A binder for the HK97 gp10 family phage protein has to cover nonpolar side chains spread over several helices, accommodate the acidic groups between them, and satisfy the backbone of an exposed strand. Every structure and binding outcome here comes from computation, not experiment.

Target sequence: MKNTYDDIDKLLKDMRSDIEDTLSKEVFEEVRDIEMEHVYRDVLSTYSPKIYDRRGTSGIDDPRNVIGYVKDMSLEVDNVTPFNDGYGTYNRGNDLADLINEGDGGASHLYYDFTGNFIQPRPFLDNTQEEIDKTDRVDRALEKGLKRRGHDIS

Starting binder, a 94-residue miniprotein: MKITFGSIVERARRRGYDFFSGRYDVVGFNQVLAGNALAKIDEENLKKFIEKVRKNREKHLREAREIAEKLGEDPDEAEEAMDELIEFVINYKR

The two are predicted to dock like this:
């Protein structure tokens, strides 16, 4: 039975716990949904690139490759879709999402040592961030999650 | 990508979205959450909690500044936000 606080820091800890749980669930799920919409719109509908494989279980369109970490009232969302180029030069963990987003002229130095830019940017990550910034989708997800946890934030 | 709780609240406030029923800033949002928690405390424990918060006010303000400095945030704003939360708690009535 939680009906006392020794100090204001314990009150804040309980508030933080509910916020961080909401970030890790309702907010994360909305971000993942937004990102998958942009994978479809910005990547799959525009190209059939040689480096993309539509097998479904390990491809850029698999929502299981979108992971979230919550720490210090922050949600970090990463696309960790694995990438192998067939030459044994793959060496940057979760590089497929960055390669697709930036194209071969982007920030990945090891993969872009090849001459010639063969992959055009399909900035689905940037477009995901833009939709988050310009709409209220994650804001409503936060509200929904806090209401589920007993907070009337009206 | 990185999404903070504060960025969500501030974005909603700037846009005037009415999904927090008019509470659009972090200070107001914190007071709503604190009020919900305080409403669950029995009268005797609530009085003890309020007195402890009042007694430790200066400590709480100092700690809020220290945390903000570690996070690269504005310590004056953090102290003000904590002070407003403390004022809400101290003056809380059912």
């Amino acid at each position: 039975m939680k009906n006392t606080y020794d100090d204001i820091d314990k009150l804040l800890k309980d508030m933080r716990s509910d916020i961080e749980d909401t970030l890790s669930k309702e907010v994360f799920e909305e971000v993942r949904d937004i990102e998958m919409e942009h994978v479809y719109r910005d990547v799959l509908s525009t190209y059939s690139p040689k480096i993309y494989d539509r097998r479904g279980t390990s491809g850029i369109d698999d929502p299981r490759n979108v992971i979230g970490y919550v720490k210090d009232m922050s949600l970090e969302v990463d696309n960790v879709t694995p990438f192998n180029d067939g030459y044994g030069t793959y060496n940057r963990g979760n590089d497929l999402a960055d390669l697709i987003n930036e194209g071969d002229g982007g920030a990945s130095h090891l993969y872009y040592d090849f001459t010639g830019n063969f992959i055009q940017p399909r900035p689905f990550l940037d477009n995901t961030q833009e939709e988050i910034d310009k709409t209220d989708r994650v804001d409503r997800a936060l509200e929904k999650g806090l209401k589920r946890r007993g907070h009337d934030i009206s | 990508m990185k999404i903070t709780f504060g960025s969500i609240v501030e974005r909603a406030r700037r846009r005037g979205y009415d999904f927090f029923s008019g509470r659009y800033d972090v200070v107001g949002f914190n007071q709503v959450l604190a009020g919900n928690a305080l409403a669950k405390i029995d009268e005797e424990n609530l009085k003890k909690f309020i007195e402890k918060v009042r007694k430790n006010r200066e400590k709480h303000l100092r700690e809020a500044r220290e945390i903000a400095e570690k996070l690269g945030e504005d310590p004056d704003e953090a102290e003000e936000a904590m002070d407003e939360l403390i004022e809400f708690v101290i003056n809380y009535k059912r």

Each candidate carries replacements in the parent sequence, meaning the best binder up to that point.

The first candidate has leucine in place of both Arg15 and Tyr17, valine in place of Ala37 and isoleucine in place of Leu85. Together these compromise predicted affinity. No reliable complex emerges, and one possible cost is the loss of Arg15's hydrogen bonds to the target backbone from Asp133 to Thr135.

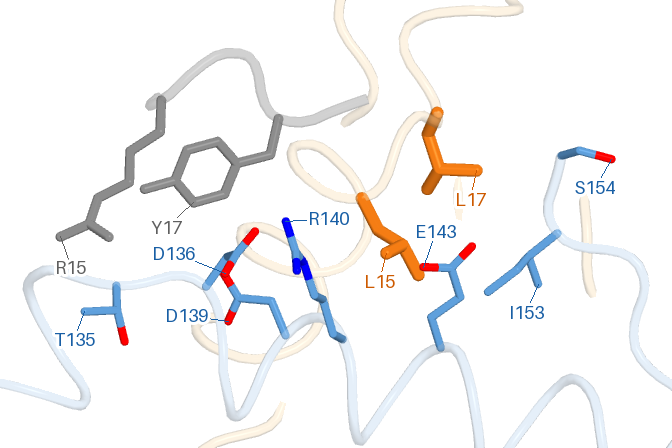
Leucines in place of Arg15 and Tyr17, overlaid on the parent pose near target Thr135 and Asp136, with old side chains gray, new ones orange and target residues blue. Dashes in these pictures mark polar contacts in a single prediction; the discussion ignores those that don't recur across predictions.

With tyrosine in place of Phe49 and alanine in place of Leu85, predicted binding strength is lower than for the parent sequence. Phe49 lies against target Tyr5, Asp7, Ile8 and Leu11, and Leu85 against target Ile8 and Leu12. The candidate's placement is uncertain, but either an added hydroxyl or a shortened side chain could suit this largely nonpolar patch poorly.

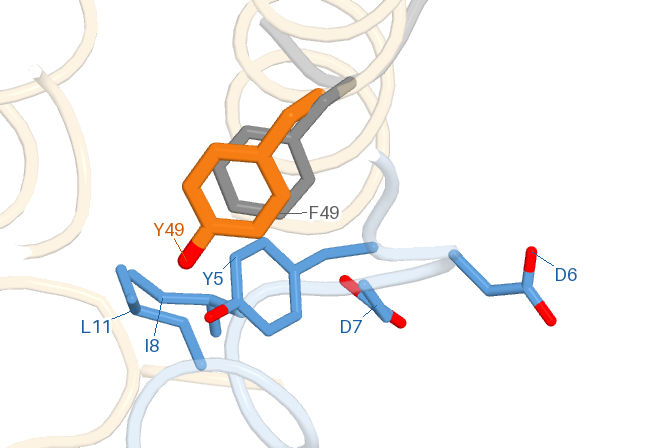
Tyrosine in place of Phe49, overlaid on the parent pose near target Tyr5, Ile8 and Leu11.

Arginine in place of Ile3, with asparagine in place of Lys52, is computed to bind far worse. Ile3 pairs its backbone with target Leu75 and covers target Ile132, while Lys52 meets target Asp6. Without a dependable model of the candidate, burial of charge beside the strand is only a plausible cause.

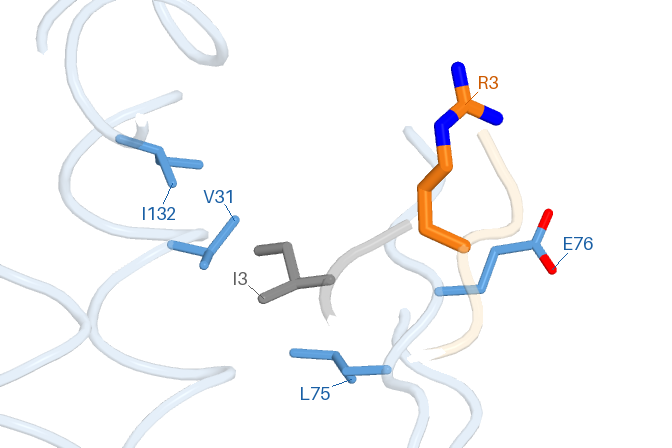
Arginine in place of Ile3, overlaid on the parent pose near target Leu75 and Ile132.

A candidate with threonine in place of Ala12, lysine in place of both Arg15 and Phe19, and leucine in place of Asp42 is predicted to be a much weaker binder. It gives up the arginine that bonds to the target backbone and the ring resting on target Glu143. Its binding mode is unresolved, and no single replacement can be blamed.

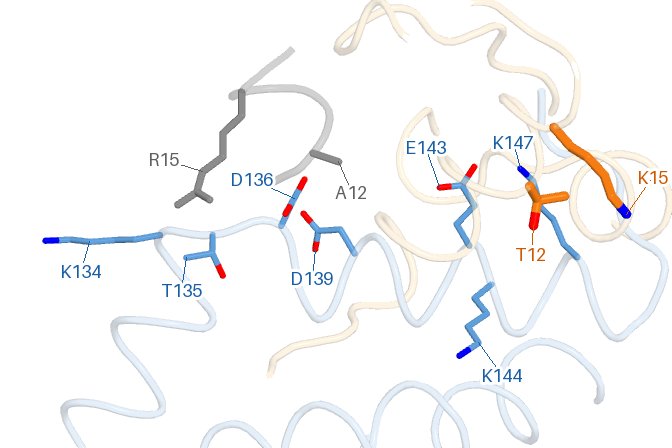
Lysine in place of Arg15 and threonine in place of Ala12, overlaid on the parent pose near target Thr135 and Asp139.

Serine in place of Thr4, aspartate in place of Ser21, leucine in place of Ile41 and lysine in place of Glu63 make the modelled binding better. Glu63 has no stable partner, whereas Lys63 forms a salt bridge with target Asp9. Leu41 adds target Thr4 to its contacts, Ser4 settles against target Ser74, and Asp21 stays peripheral, while Arg15 loses its bond to target Lys134. Charge complementarity may contribute, although it is not tested alone. All four replacements are carried forward.

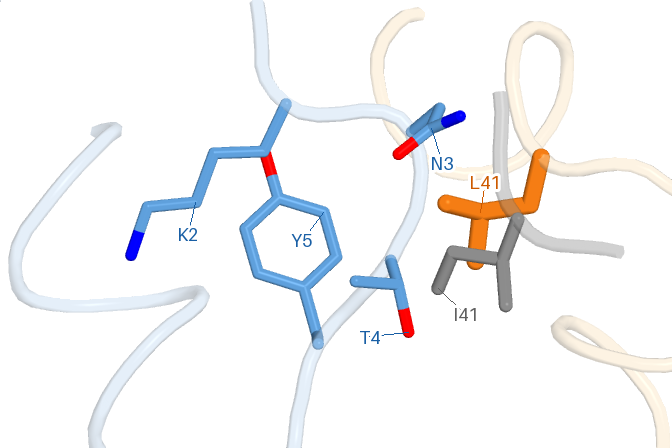
Leucine in place of Ile41, beside target Asn3, Thr4 and Tyr5.

Proline in place of Phe5, with phenylalanine in place of Asn36, severely compromises predicted affinity. Asn36 touches target His151, and Phe5 sits among target Ile19, Met73 and Leu142, bonding to the Met73 backbone. No trustworthy complex results, perhaps because proline lacks both the aromatic ring and a backbone amide hydrogen.

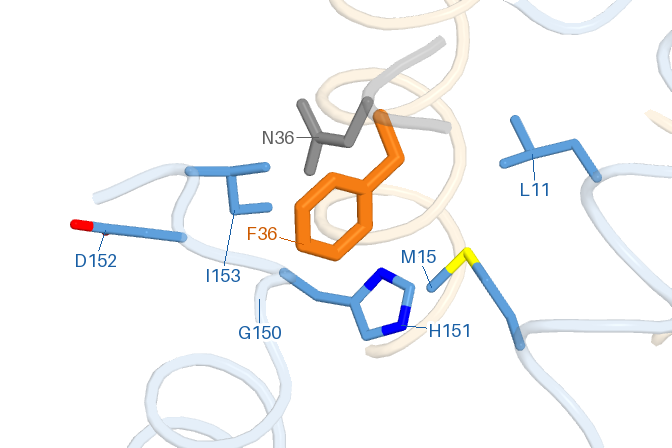
Phenylalanine in place of Asn36, near target Met15 and His151.

Computed binding strength falls with histidine in place of Ile8, asparagine in place of Asp21, glutamine in place of Asn45 and valine in place of Lys52. The binder's His8 gains a hydrogen bond to target Asp139 but leaves target Leu142, and Gln45 loses the bond to the backbone of target Asn3. The other two change little at the interface. The new polar contact apparently fails to repay the losses.

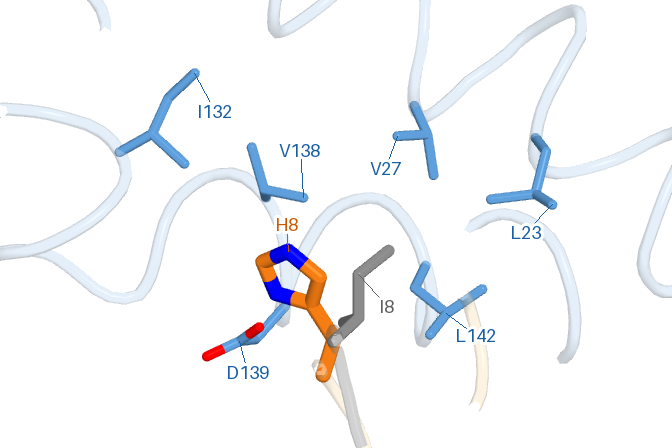
Histidine in place of binder Ile8, near target Val138, Asp139 and Leu142.

The next candidate has valine in place of Ala12, serine in place of Tyr17, isoleucine in place of Phe20 and leucine in place of Phe29. Its predicted binding is judged worse. Val12 reaches target Asp139, but Ser17 abandons target Asp136 and Asp139, and Leu29 leaves target Leu146. Removing several rings at once probably leaves too little surface covered.

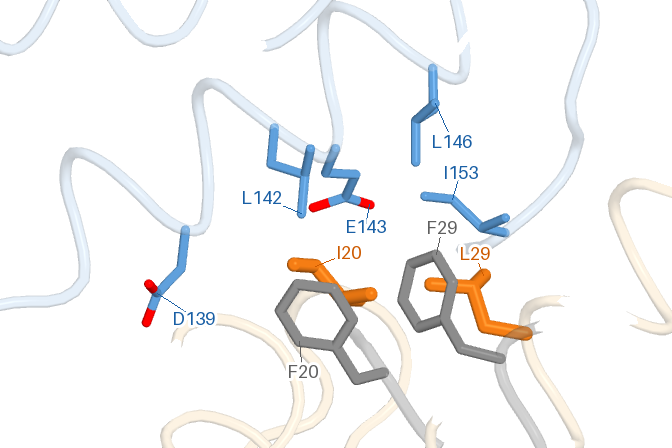
Isoleucine in place of Phe20 and leucine in place of Phe29, near target Leu146 and Ile153.

Histidine in place of Met1 is expected to give a weaker binder. It keeps the backbone pairing with target Val77 and adds hydrogen bonds to target Glu35 and Gln129, so the local contacts do not explain the decline. Elsewhere, binder Lys2 and Arg11 lose packing against target Ser74 and Asp133, respectively, which may matter.

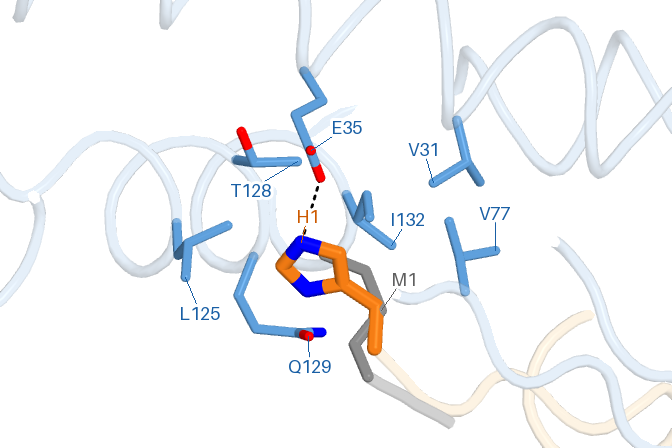
Histidine in place of Met1, near target Glu35, Val77 and Gln129.

Glutamine in place of Ala12 and leucine in place of Phe19 leave predicted binding about the same. Gln12 hydrogen-bonds to target Asp139, and residue 19 shifts from target Glu143 to target Asp136, Asp139 and Arg140. Binder Ile8 meanwhile loses target Val138, so gains and losses may cancel. The parent sequence is retained.

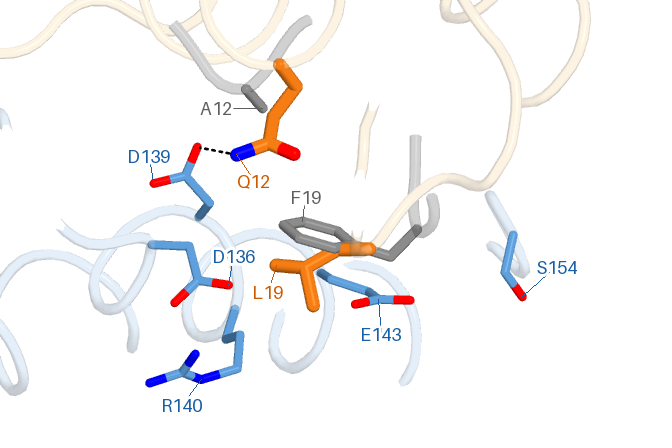
Leucine in place of Phe19 and glutamine in place of Ala12, near target Asp139 and Arg140.

Tyrosine in place of Ala34, with glutamine in place of Asn36, reduces modelled affinity. Tyr34 covers target Leu11, Leu12 and Met15, a patch that alanine only grazes, and Gln36 trades target His151 for Asp152. Binder Val32 loses target Ile153, suggesting that the extra bulk disturbs the fit of this helix.

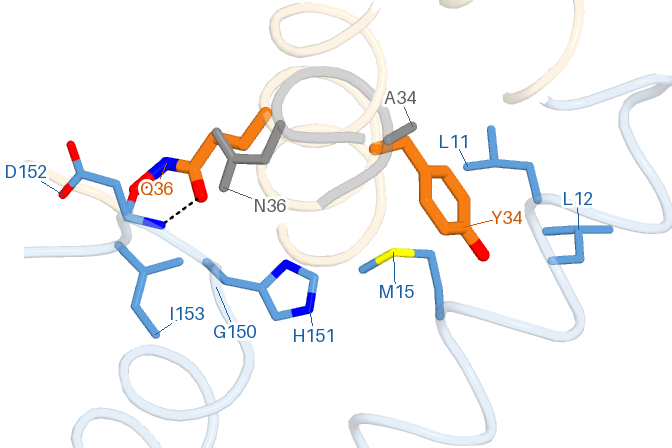
Glutamine in place of Asn36 and tyrosine in place of Ala34, near target Leu12, Met15 and Asp152.

With glycine in place of Phe19, predicted binding strength is higher than for the parent sequence. Glycine merely brushes target Glu143, where the ring rests in the parent, so any benefit is probably indirect. A more flexible loop may help binder Phe20, previously marginal, to lie against target Asp139, Glu143 and Ile153, as it now does. Gly19 is carried forward.

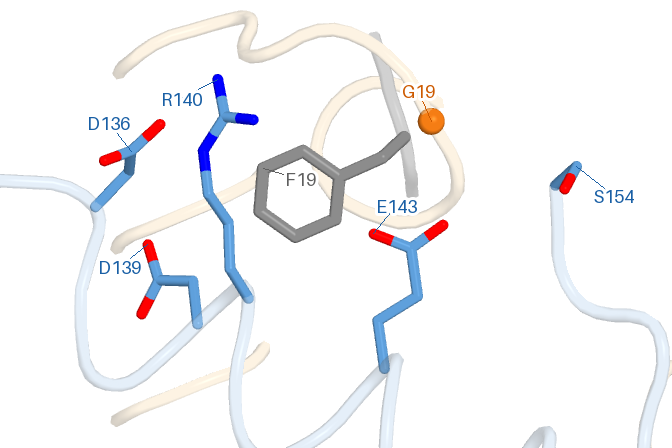
Glycine in place of Phe19, near target Asp139 and Glu143.

Tyrosine in place of Phe20 is computed to bind worse. The ring keeps target Glu143 and Ile153 but loses target Asp139. The hydroxyl gains no hydrogen bond to the target, so it may shed water without compensation.

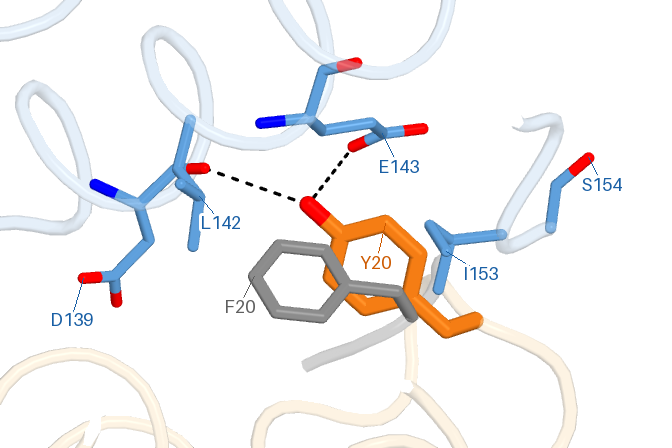
Tyrosine in place of Phe20, near target Asp139, Glu143 and Ile153.

A candidate with threonine in place of Ser4, arginine in place of Tyr17, phenylalanine in place of Gly19 and leucine in place of Phe49 is a weaker predicted binder. Arg17 forms salt bridges with target Asp136 and Glu143 but approaches the like charge of target Arg140. Leu49 loses target Ile8 and Leu11. Either change could contribute, as could undoing the favorable glycine.

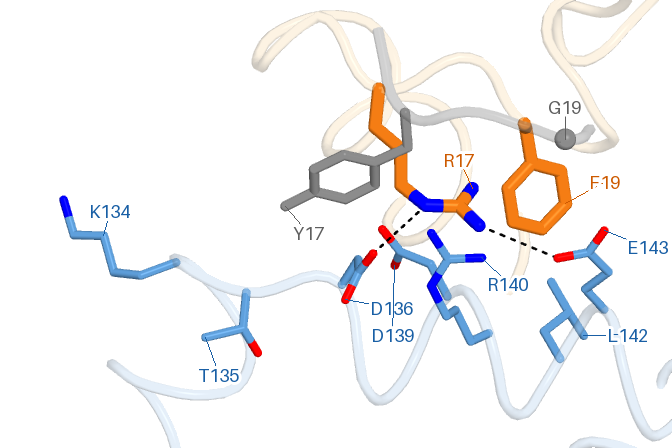
Arginine in place of Tyr17 and phenylalanine in place of Gly19, near target Asp136, Arg140 and Glu143.

Serine in place of Val27 and leucine in place of Asn30 make the computed binding better. Residue 27 has no lasting target contact in either form, while residue 30 meets target Met15 in both. Leucine plausibly matches that nonpolar methionine better than an amide does, though the effects are not separated. Both replacements enter the parent sequence.

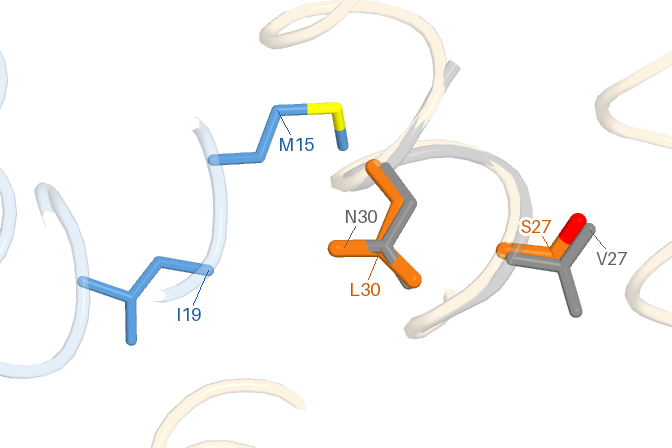
Leucine in place of Asn30 and serine in place of Val27, with target Met15 and Ile19.

Isoleucine in place of Phe5, with glutamine in place of His60, compromises expected affinity. Ile5 keeps the same partners but may fill the space less completely. Gln60 hydrogen-bonds to target Asp9 instead of Asp7, and binder Lys52 loses its salt bridge with target Asp6, so either site could be responsible.

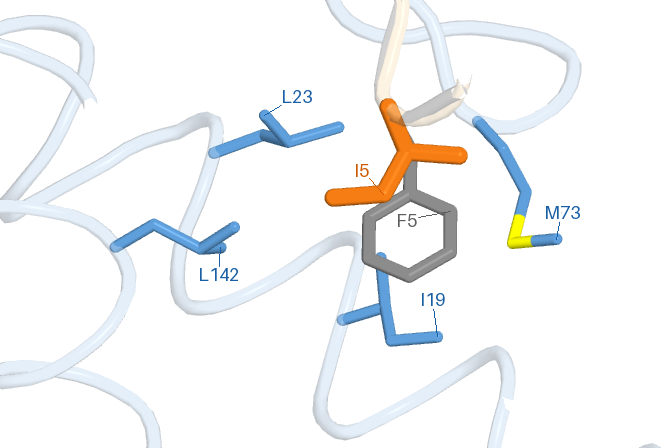
Isoleucine in place of Phe5, among target Ile19, Met73 and Leu142.

Predicted binding strength is far lower with valine in place of Phe20, arginine in place of Lys40, valine in place of Lys52 and glutamine in place of Leu85. The candidate cannot be placed reliably. Judging from the parent, it shrinks the group covering target Leu142 and Ile153, removes the charge paired with target Asp6, and puts an amide against target Ile8 and Leu12.

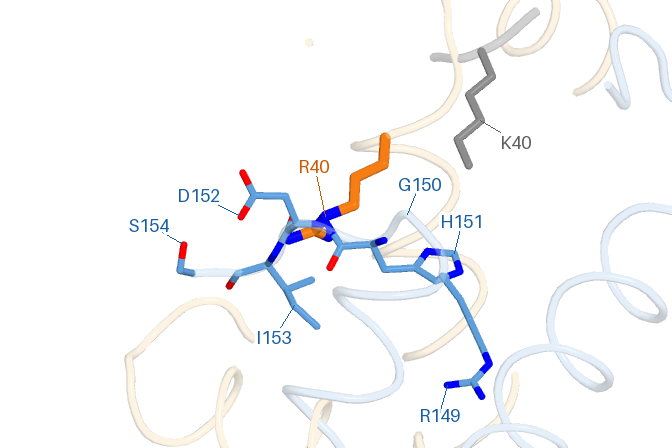
Arginine in place of Lys40, overlaid on the parent pose near target Arg149 and Gly150.

Leucine in place of Phe29, on its own, is judged about equivalent in predicted binding. Its contact moves from target Leu146 to Ile153, one nonpolar partner for another. This suggests that the earlier decline involving Leu29 owed more to the accompanying replacements, although the background differs. The parent sequence keeps Phe29.

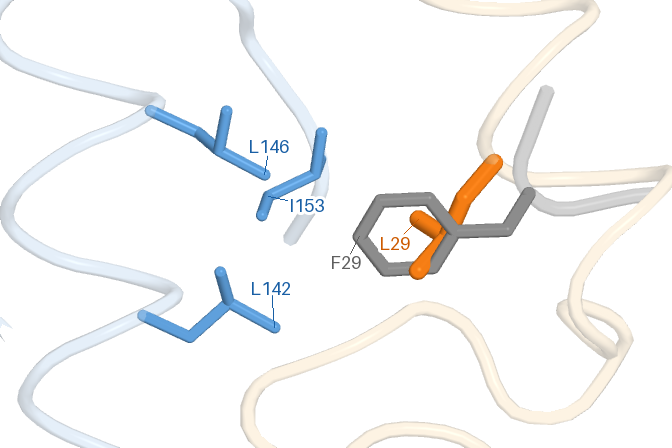
Leucine in place of Phe29, near target Leu146 and Ile153.

The best design overall is: MKISFGSIVERARRRGYDGFDGRYDVSGFLQVLAGNALAKLDEENLKKFIEKVRKNREKHLRKAREIAEKLGEDPDEAEEAMDELIEFVINYKR

It differs from the start by Ser4, Gly19, Asp21, Ser27, Leu30, Leu41 and Lys63, and is predicted to bind far better, with a confidently modelled interface.

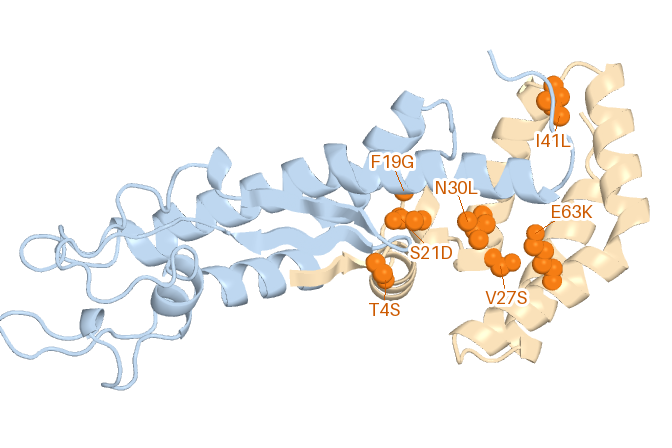
The final complex, with the target pale blue, the binder pale orange and side chains that differ from the start as orange spheres.

The predictions favor a binder that pairs its backbone with target Met73, Leu75 and Val77 and covers the adjoining surface with nonpolar Met1, Ile3, Phe5 and Ile8. They also favor binder Leu30 and Leu33 over target Met15, and Phe49 and Leu85 over target Ile8 and its neighbors. Around this core, binder Lys52 and Lys63 complement target Asp6 and Asp9, and Arg15 bonds to the target backbone. Many of these preferences rest on modelled contacts or combined replacements. The directly isolated ones are methionine over histidine at binder position 1, glycine over phenylalanine at 19 and phenylalanine over tyrosine at 20, while 29 accepts phenylalanine or leucine. The predictions discourage polar or smaller groups at most nonpolar contacts, proline where the backbone pairs, and extra bulk or hydrogen bonds gained at the expense of existing packing.